The target is the ubiquitin-conjugating enzyme of Bythopirellula polymerisocia.

Target sequence: MSTLEHDLRNLSCAGFSLWVDERRRFVIVEHVQLPLGYDRHWIPVLIELPRSYPMVPPGVGGNRVYIPKGMRFLGSLLQDVHPACTPNFITPGWRDWAWLCYEKIDWNPLRDDLITFIELIRANLTNPTTF

Starting nanobody, numbered sequentially along the chain: DVQLVESGGGLVQPGGSLRLSCAASGRTFSNYAMGWFRQAPGKEREFVVAINGGGSTMDAVSLEGRFTISRDNAKNTVYLQINSLRPEDTAVYYCASGRPGLPGVIYISGEDLYWGQGTLVTVSS

Here is the predicted structure of the unmutated complex.
């Protein structure tokens, strides 16, 4: 079972730049590589962490994952992205964020961590629903 | 043995502009995230803007894009450009860098950031 501190170390060792707000419990992971088909190669991903992380995965229980607004896949806007919900003051100043909504995560707290979670996000973005 | 020294503060009129500098010595910060925070009288220190080692930036939304960070890795220096200054921007401005042991991580509201001594900006008519 990984702790948040182990996850941050692992992400940093993997070459990601990280922005952490311990009080508000979120992490921004820079330069997440997108699958082919998008209008850009890399994005930041903002991850709100549940209090019981890693027993509960990010993206559930009112905790959200955000990506930049206005991303296009093969020229079309994504459907499962909700721009009306933005995080705290720091996040709106960063970029125009949009909540990435996706269905159940098959989460195992004994094996999964933030690195595997980033891979789940990338997999979710591989075949998005578009307009 | 690491020192961050802010400079460029002073008295400016509302609507003016100011550029602050943060010179780092004792180590090279080219791969480290750097940031600016400020503390107004009677308030907690708050995040203003940050830049990571790759050049990506993050700023506080309440500041409406009036604050721009840049870095010059050859000079080991980070800059803060402040435009359209308002009286509420009066504060001591602090330069900060990431914690030892986790390069590339900025704790936005954490107490473990390495801090400079600060430079005072006063906006008054």
């Amino acid at each position: 079972m990984s702790t948040l501190e182990h996850d941050l170390r692992n992400l940093s060792c993997a070459g990601f730049s990280l922005w952490v707000d311990e009080r508000r419990r979120f992490v921004i992971v820079e330069h997440v590589q997108l699958p082919l088909g998008y209008d850009r190669h890399w994005i930041p991903v903002l991850i709100e962490l549940p209090r019981s992380y890693p027993m509960v995965p990010p993206g559930v229980g009112g905790n959200r994952v955000y990506i930049p607004k206005g991303m296009r896949f093969l020229g079309s806007l994504l459907q499962d992205v909700h721009p009306a919900c933005t995080p705290n003051f720091i996040t709106p100043g960063w970029r125009d964020w949009a909540w990435l909504c996706y269905e159940k995560i098959d989460w195992n707290p004994l094996r999964d961590d933030l690195i595997t979670f980033i891979e789940l996000i990338r997999a979710n973005l591989t075949n998005p629903t578009t307009f | 043995d690491v020192q961050l020294v802010e400079s460029g503060g002073g008295l400016v009129q509302p609507g003016g502009s100011l550029r602050l500098s943060c010179a780092a010595s004792g180590r090279t910060f080219s791969n480290y995230a750097m940031g600016w925070f400020r503390q107004a009288p009677g308030k907690e220190r708050e995040f203003v803007v940050a830049i990571n080692g790759g050049g990506s930036t993050m700023d506080a939304v309440s500041l409406e894009g009036r604050f721009t960070i840049s870095r010059d890795n050859a000079k080991n220096t980070v800059y803060l450009q402040i435009n359209s200054l308002r009286p509420e921007d009066t504060a001591v401005y602090y330069c900060a860098s990431g914690r030892p042991g986790l390069p590339g991580v900025i704790y936005i509201s954490g107490e473990d950031l390495y801090w400079g001594q600060g430079t005072l900006v006063t906006v008054s008519s």

Every structure and binding effect described here is computed rather than measured.

In the first round, the A50E+I51E+M58Y variant is predicted to engage the target less strongly than the starting design, which remains the parent sequence. In the binder's CDR2, Ala50 and Met58 originally rest against target Trp19, which Ile51 only grazes, and Met58 also reaches target Ile28 and Ile90. The variant cannot be placed reliably, but new charges and a bulkier ring plausibly suit this hydrophobic patch poorly.

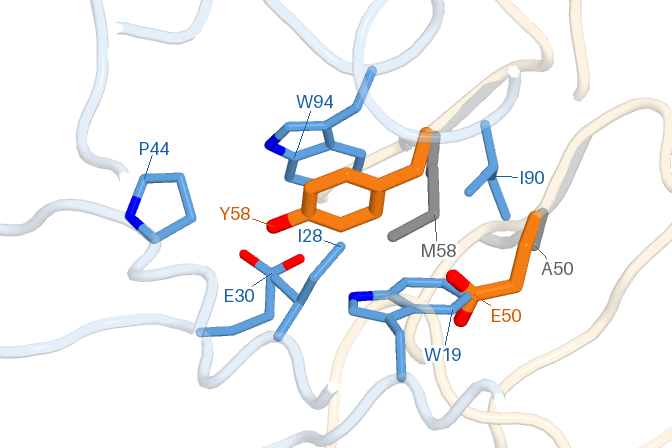
M58Y and A50E, laid onto the earlier pose near target Trp19, Ile28 and Ile90, with old side chains gray, new ones orange and target residues blue. The close-ups each come from a single predicted structure, whose polar contacts are dashed; some don't hold up in repeat predictions, and the text doesn't count them.

Taken as a pair, V105Y+I106V appears to disfavor binding in the prediction. In the parent's CDR3, Val105 lies against target Leu18 and Val20, while Ile106 pairs with their backbones like a β-strand and contacts target Trp19. No dependable model of the variant shows which mutation disturbs this arrangement.

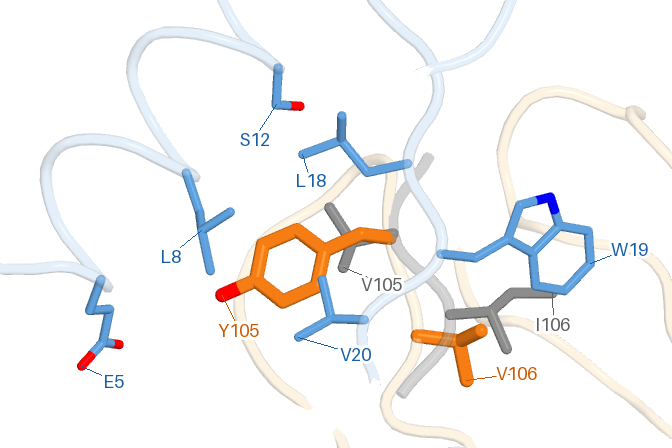
V105Y+I106V beside target Leu18, Trp19 and Val20.

I106V, applied alone, yields a tighter predicted binder and is carried forward. Valine, also β-branched and suited to strands, keeps the backbone pairing and the contact with target Trp19. Binder Arg99 gains a salt bridge to target Glu22, while binder Asn52 and Gly104 lose contacts with target Ser17 and Leu18, respectively. The previous loss therefore points to V105Y, whose ring may be too large for its site.

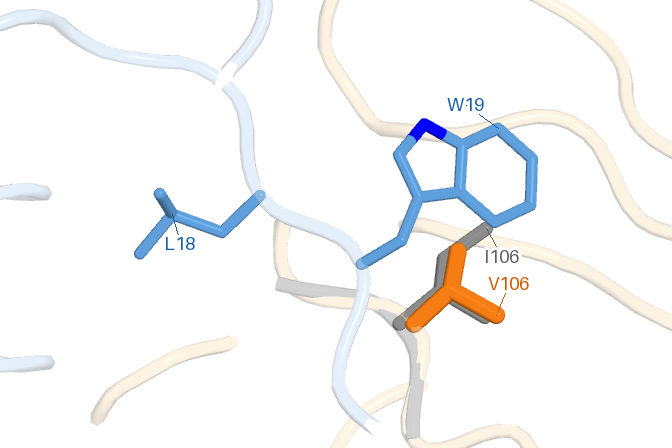
I106V beside target Leu18 and Trp19.

Of the parent sequence and the S109G+L113D variant, the better predicted binder is the variant, which becomes the new parent. Binder residue 109 only skims target Val20 and Asp21 before and after, and residue 113 has no lasting contact. Elsewhere, binder Asp59 meets target Pro92, and binder Glu111 gains a hydrogen bond to the backbone of target Glu22, despite nearing the like charge of Asp21. Glycine may let the loop settle differently, but neither mutation is tested alone.

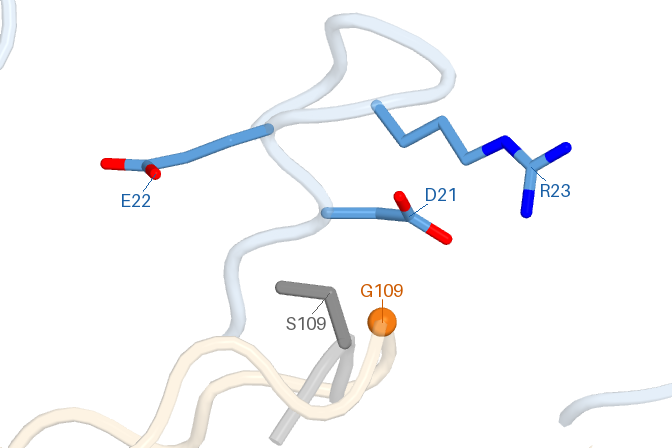
S109G near target Asp21, Glu22 and Arg23.

With I108L+G110S in place, the target is predicted to be engaged far worse than by the parent sequence. Binder Ile108 sits against target Trp19 and Phe26 and pairs with the backbone of Val20. Leucine keeps the pairing and the tryptophan contact but trades Phe26 for target Asp21 and Ile90. Binder residue 110 stays off the target, so any cost of serine there probably comes through loop shape.

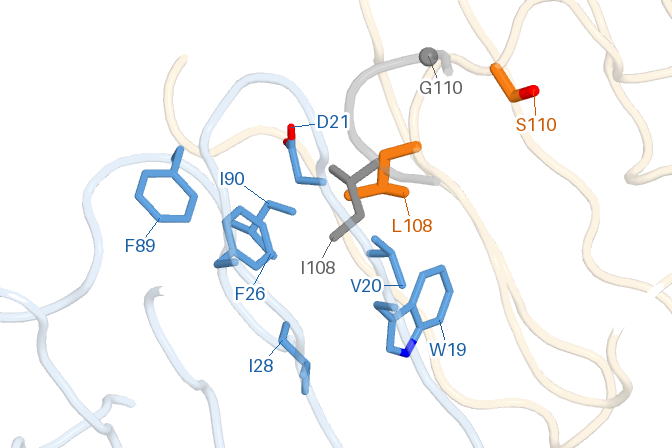
I108L+G110S among target Trp19, Asp21, Phe26 and Ile90.

Following I108L+D112W, the target is expected to be bound worse than by the parent sequence. Here binder Leu108 retains target Phe26, so losing that ring cannot explain both leucine results. Binder Trp112, like the aspartate it replaces, has no stable partner on the target. Binder Arg99 loses its salt bridge, and binder Leu102 and Val105 part from target Leu8 and Val20, suggesting a shift across CDR3.

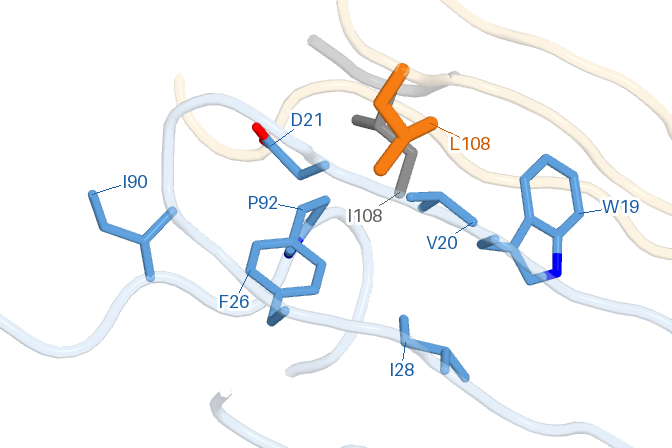
I108L among target Trp19, Val20, Asp21 and Phe26.

The N52Q+E111G variant is modelled as engaging the target less strongly than the parent sequence does. The longer Gln52 of the binder keeps target Trp19 and adds contacts with Ser17 and the Leu18 backbone. Glycine at binder position 111, however, gives up hydrogen bonds to the backbone of target Glu22 and Arg23, a loss that may outweigh those additions.

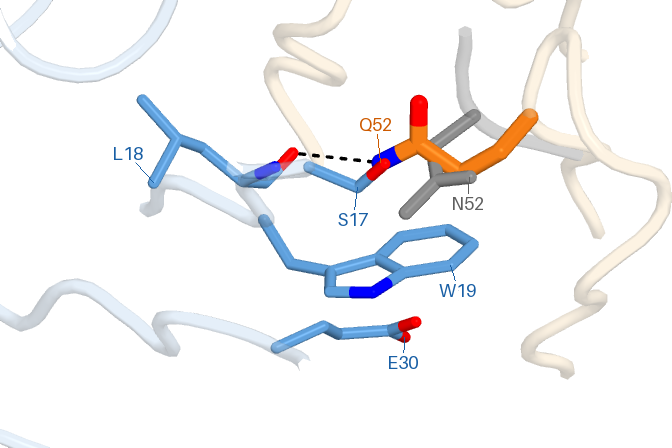
N52Q near target Ser17, Leu18 and Trp19.

Taken together, A50E+G101M appears to disfavor predicted binding severely. In the parent, binder Ala50 touches target Trp19, and the backbone of binder Gly101 hydrogen-bonds to target Arg9. The variant finds no trustworthy placement, as in the first round, which also includes A50E. A carboxylate crowded against the indole ring is a reasonable suspect, though methionine could also distort the loop.

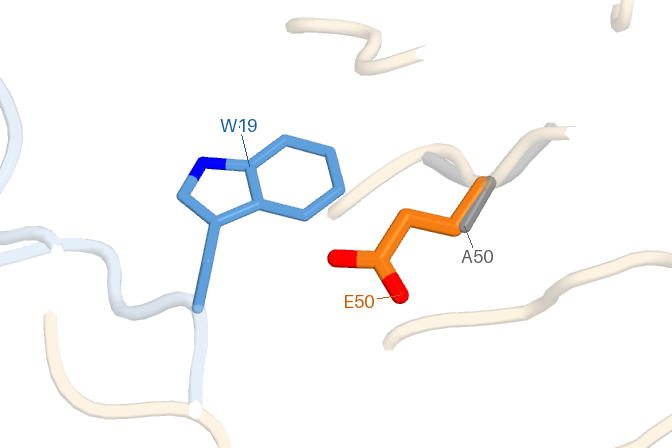
A50E, laid onto the earlier pose beside target Trp19.

D112W, applied by itself, yields a looser predicted binder. Neither side chain holds a contact with the target, so the effect is presumably indirect. The neighboring Glu111 of the binder loses its hydrogen bond to the backbone of target Glu22, and binder Val105 leaves target Val20. The loss with I108L+D112W thus cannot be assigned simply to leucine.

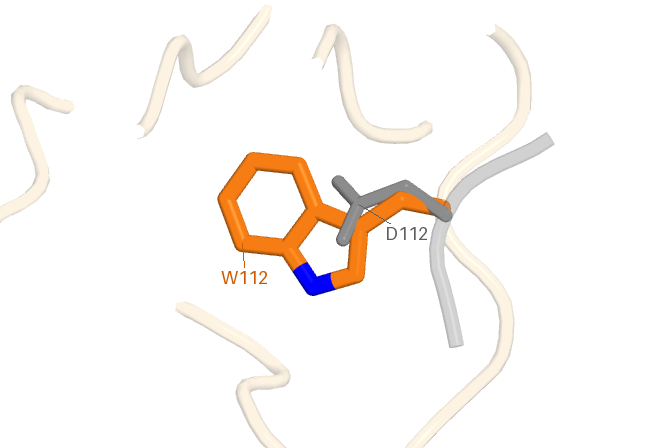
D112W, with the old binder laid onto the new pose and no target residue close enough to draw.

Between the parent sequence and the N31D+G54V+E111P variant, the better computed binder is the parent. Binder residue 31, in CDR1, stays outside the interface, while Val54 lacks the backbone hydrogen bond that Gly54 makes to target Ser17. Binder Pro111, with neither an amide hydrogen nor a polar side chain, forfeits the bonds to target Glu22 and Arg23. Either loss could contribute.

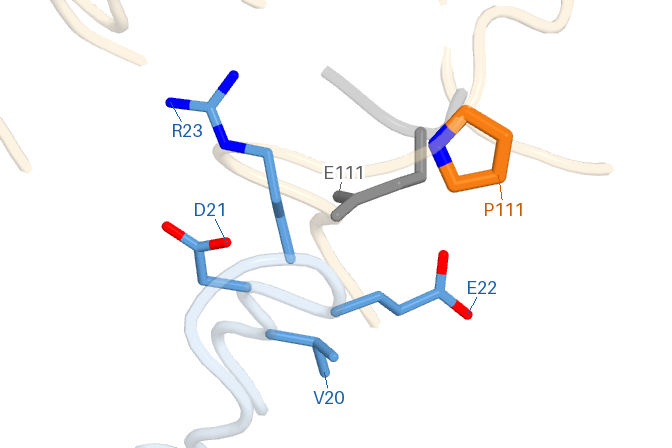
E111P near target Asp21, Glu22 and Arg23.

With I108S+G109R in place, predicted engagement is far worse than with the parent sequence, and no convincing complex emerges. The mutations remove the hydrophobic side chain that meets target Trp19 and Phe26, and put a long, charged one where binder Gly109 brushes target Val20 and Asp21.

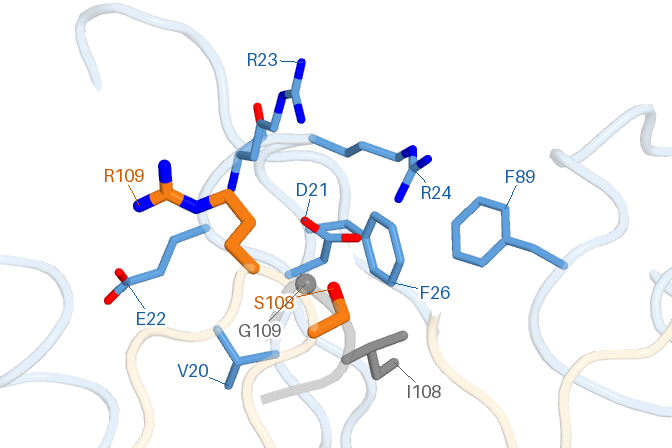
I108S+G109R, laid onto the earlier pose near target Val20, Asp21, Arg23 and Phe26.

Following I108S alone, the target is expected to be bound far worse than by the parent sequence, again without a reliable bound structure. Serine is therefore enough to do the damage. It could in principle still pair with the backbone of target Val20, which suggests that the essential contribution of binder Ile108 is nonpolar bulk against target Trp19 and Phe26.

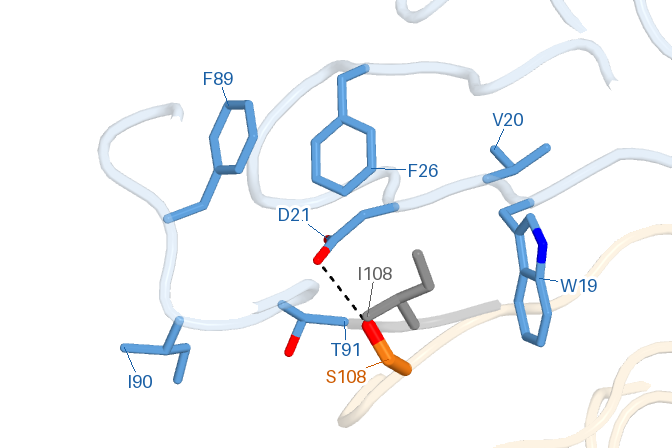
I108S among target Trp19, Val20 and Phe26.

The R99K+E111P variant is predicted to engage the target much less strongly than the parent sequence does. Binder Lys99 keeps the charge of arginine but not its salt bridge to target Glu22, and merely grazes target Glu5. Proline again removes the binder's hydrogen bonds from position 111 to that same target loop. Releasing both holds at once may explain the size of the loss.

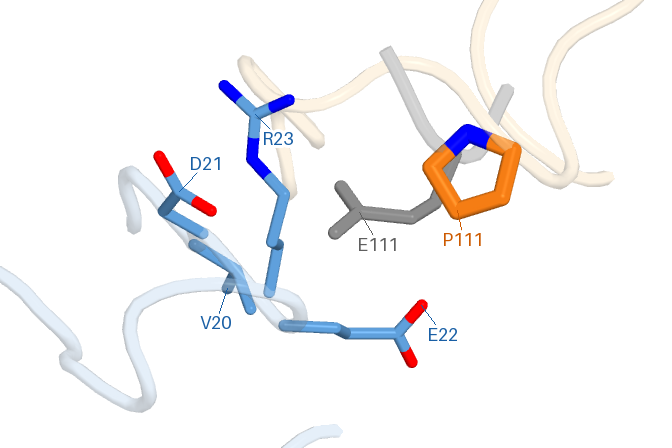
E111P beside the target stretch from Val20 to Arg23.

As a pair, G98Q+D112W appears to favor binding in the prediction, and both mutations enter the parent sequence. Neither position has a persistent target contact before or after. The backbones of binder Pro103 and Gly104 gain hydrogen bonds to target Ser12 and Leu18, and binder Tyr107 reaches target Leu8, while the losses include the salt bridge of binder Arg99. Because D112W alone is unfavorable, Gln98 seems to make the difference, at least alongside Trp112, perhaps by shaping CDR3.

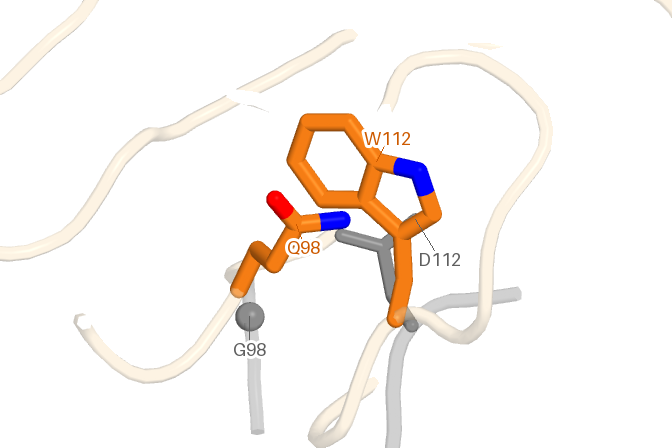
G98Q+D112W, with the old binder laid onto the new pose and no target residue within drawing distance.

L102F+G104P+Y107F, applied to this parent, yields a much looser predicted binder. Binder Leu102 nestles against Leu8 and Arg9 of the target helix, whereas phenylalanine hardly reaches Arg9. Binder Pro104 loses the backbone bond to target Leu18, consistent with proline's restricted geometry. Binder Phe107 keeps the packing of tyrosine, so the other two mutations are the likelier causes.

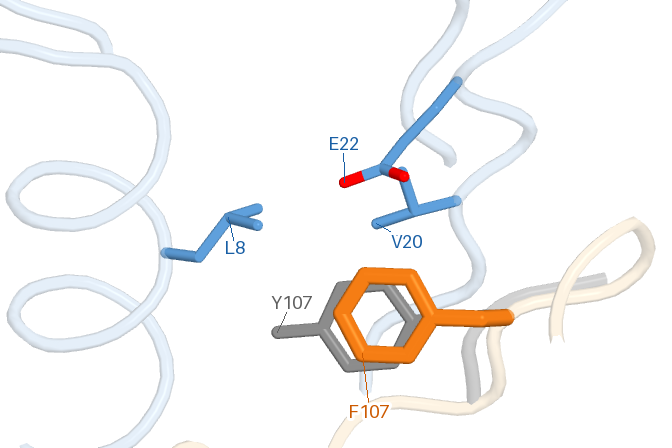
Y107F among target Leu8, Val20 and Glu22.

Of the parent sequence and the G104I+V105W+G109N variant, the better predicted binder is by far the parent. Binder Trp105 spreads onto target Leu8, Arg9 and Val20, and binder Asn109 hydrogen-bonds to target Asp21. Yet binder Ile104 loses the backbone bond to target Leu18, and binder Leu102 and Pro103 lose their original helix contacts. The added bulk seems to displace a fit that it cannot replace.

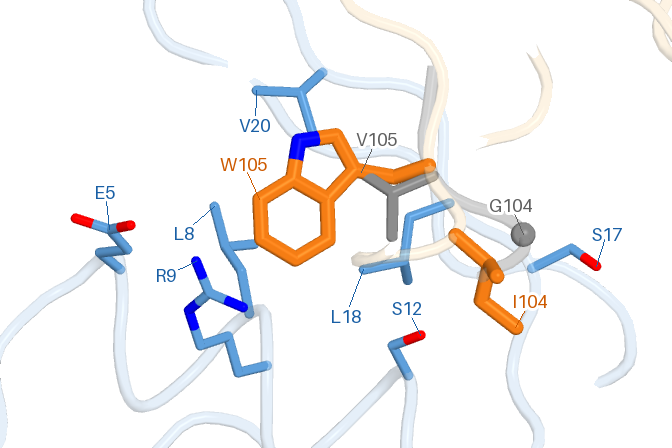
V105W and G104I near target Leu8, Arg9, Ser12 and Leu18.

With S56E+D59N+G109S in place, the target is predicted to be engaged better than by the parent sequence, and all three mutations are kept. Where binder Ser56 scarcely reaches the target, Glu56 lies against target Glu30 and His31 and hydrogen-bonds to the histidine, perhaps offsetting repulsion between the glutamates. Binder Asn59 exchanges a backbone bond with target Thr91 for contact with Gly93. The restored Ser109 of the binder now hydrogen-bonds to target Asp21 and the backbone of Glu22 and Arg23. It makes no such bonds before the fourth round, so its role seems to depend on the surrounding loop, and the credit here cannot be divided.

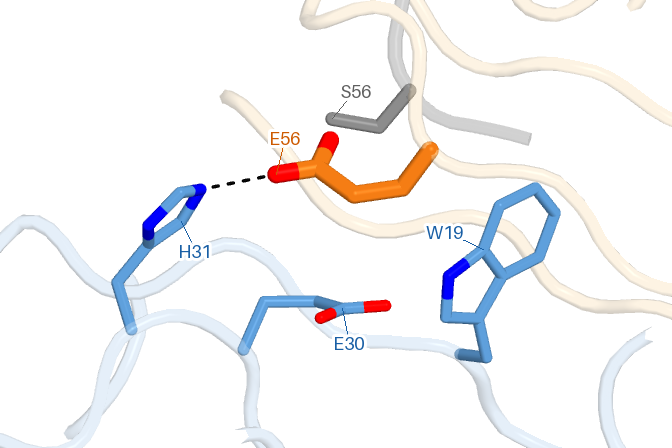
S56E near target Trp19, Glu30 and His31.

Following I51V+E56I+G104T, the target is expected to be bound worse than by the parent sequence. Binder residue 51 remains marginal, and Ile56 preserves the packing but cannot hydrogen-bond to target His31. Binder Thr104 keeps the bond to target Leu18 and adds others to Ser12 and the Phe16 backbone, while binder Ser109 loses its bonds to the target backbone. The lost polar contacts may matter more than the new ones.

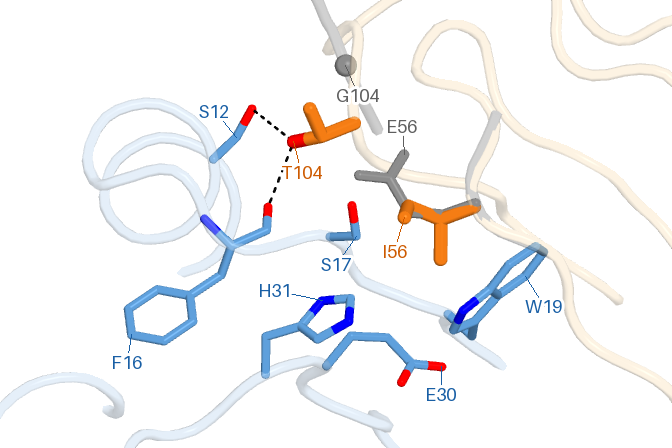
E56I and G104T, with the old binder laid onto the new pose, near target Ser12, Phe16, Glu30 and His31.

The best design overall carries S56E+D59N+G98Q+I106V+D112W+L113D, with position 109 back to its original serine. It is predicted to bind far better than the starting nanobody, through a confidently modelled interface.

Final sequence: DVQLVESGGGLVQPGGSLRLSCAASGRTFSNYAMGWFRQAPGKEREFVVAINGGGETMNAVSLEGRFTISRDNAKNTVYLQINSLRPEDTAVYYCASQRPGLPGVVYISGEWDYWGQGTLVTVSS

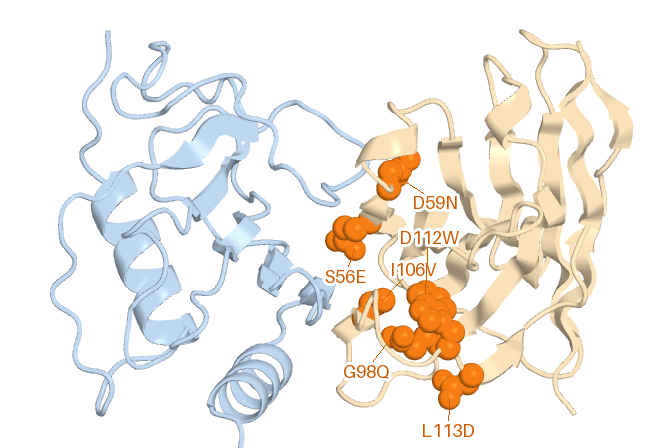
The whole final complex, with the target pale blue, the binder pale orange and side chains that differ from the start as orange spheres.

The predictions favor a binder whose CDR3 pairs with the target strand from Leu18 to Val20 through the backbones of residues 104, 106 and 108. Valine is preferred to isoleucine at 106, and isoleucine at 108 supplies hydrophobic bulk against target Trp19 and Phe26. Compact Gly104 and Val105 accompany the fit of binder Leu102 and Pro103 on the target helix. In CDR2, small Ala50 and flexible, nonpolar Met58 cover target Trp19. At the edges, the favored design offers hydrogen bonds, from binder Glu56 to target His31 and from binder Ser109 to target Asp21 through Arg23.

The predictions argue most clearly against serine at binder position 108, a large aromatic residue at 105, and Trp112 without Gln98. Evidence from combined mutations also cautions against glutamate at 50, leucine at 108, and replacing Gly104 or Glu111. They favor keeping the fit of the whole CDR3 loop, including residues that lie off the target, over adding contacts at any single position.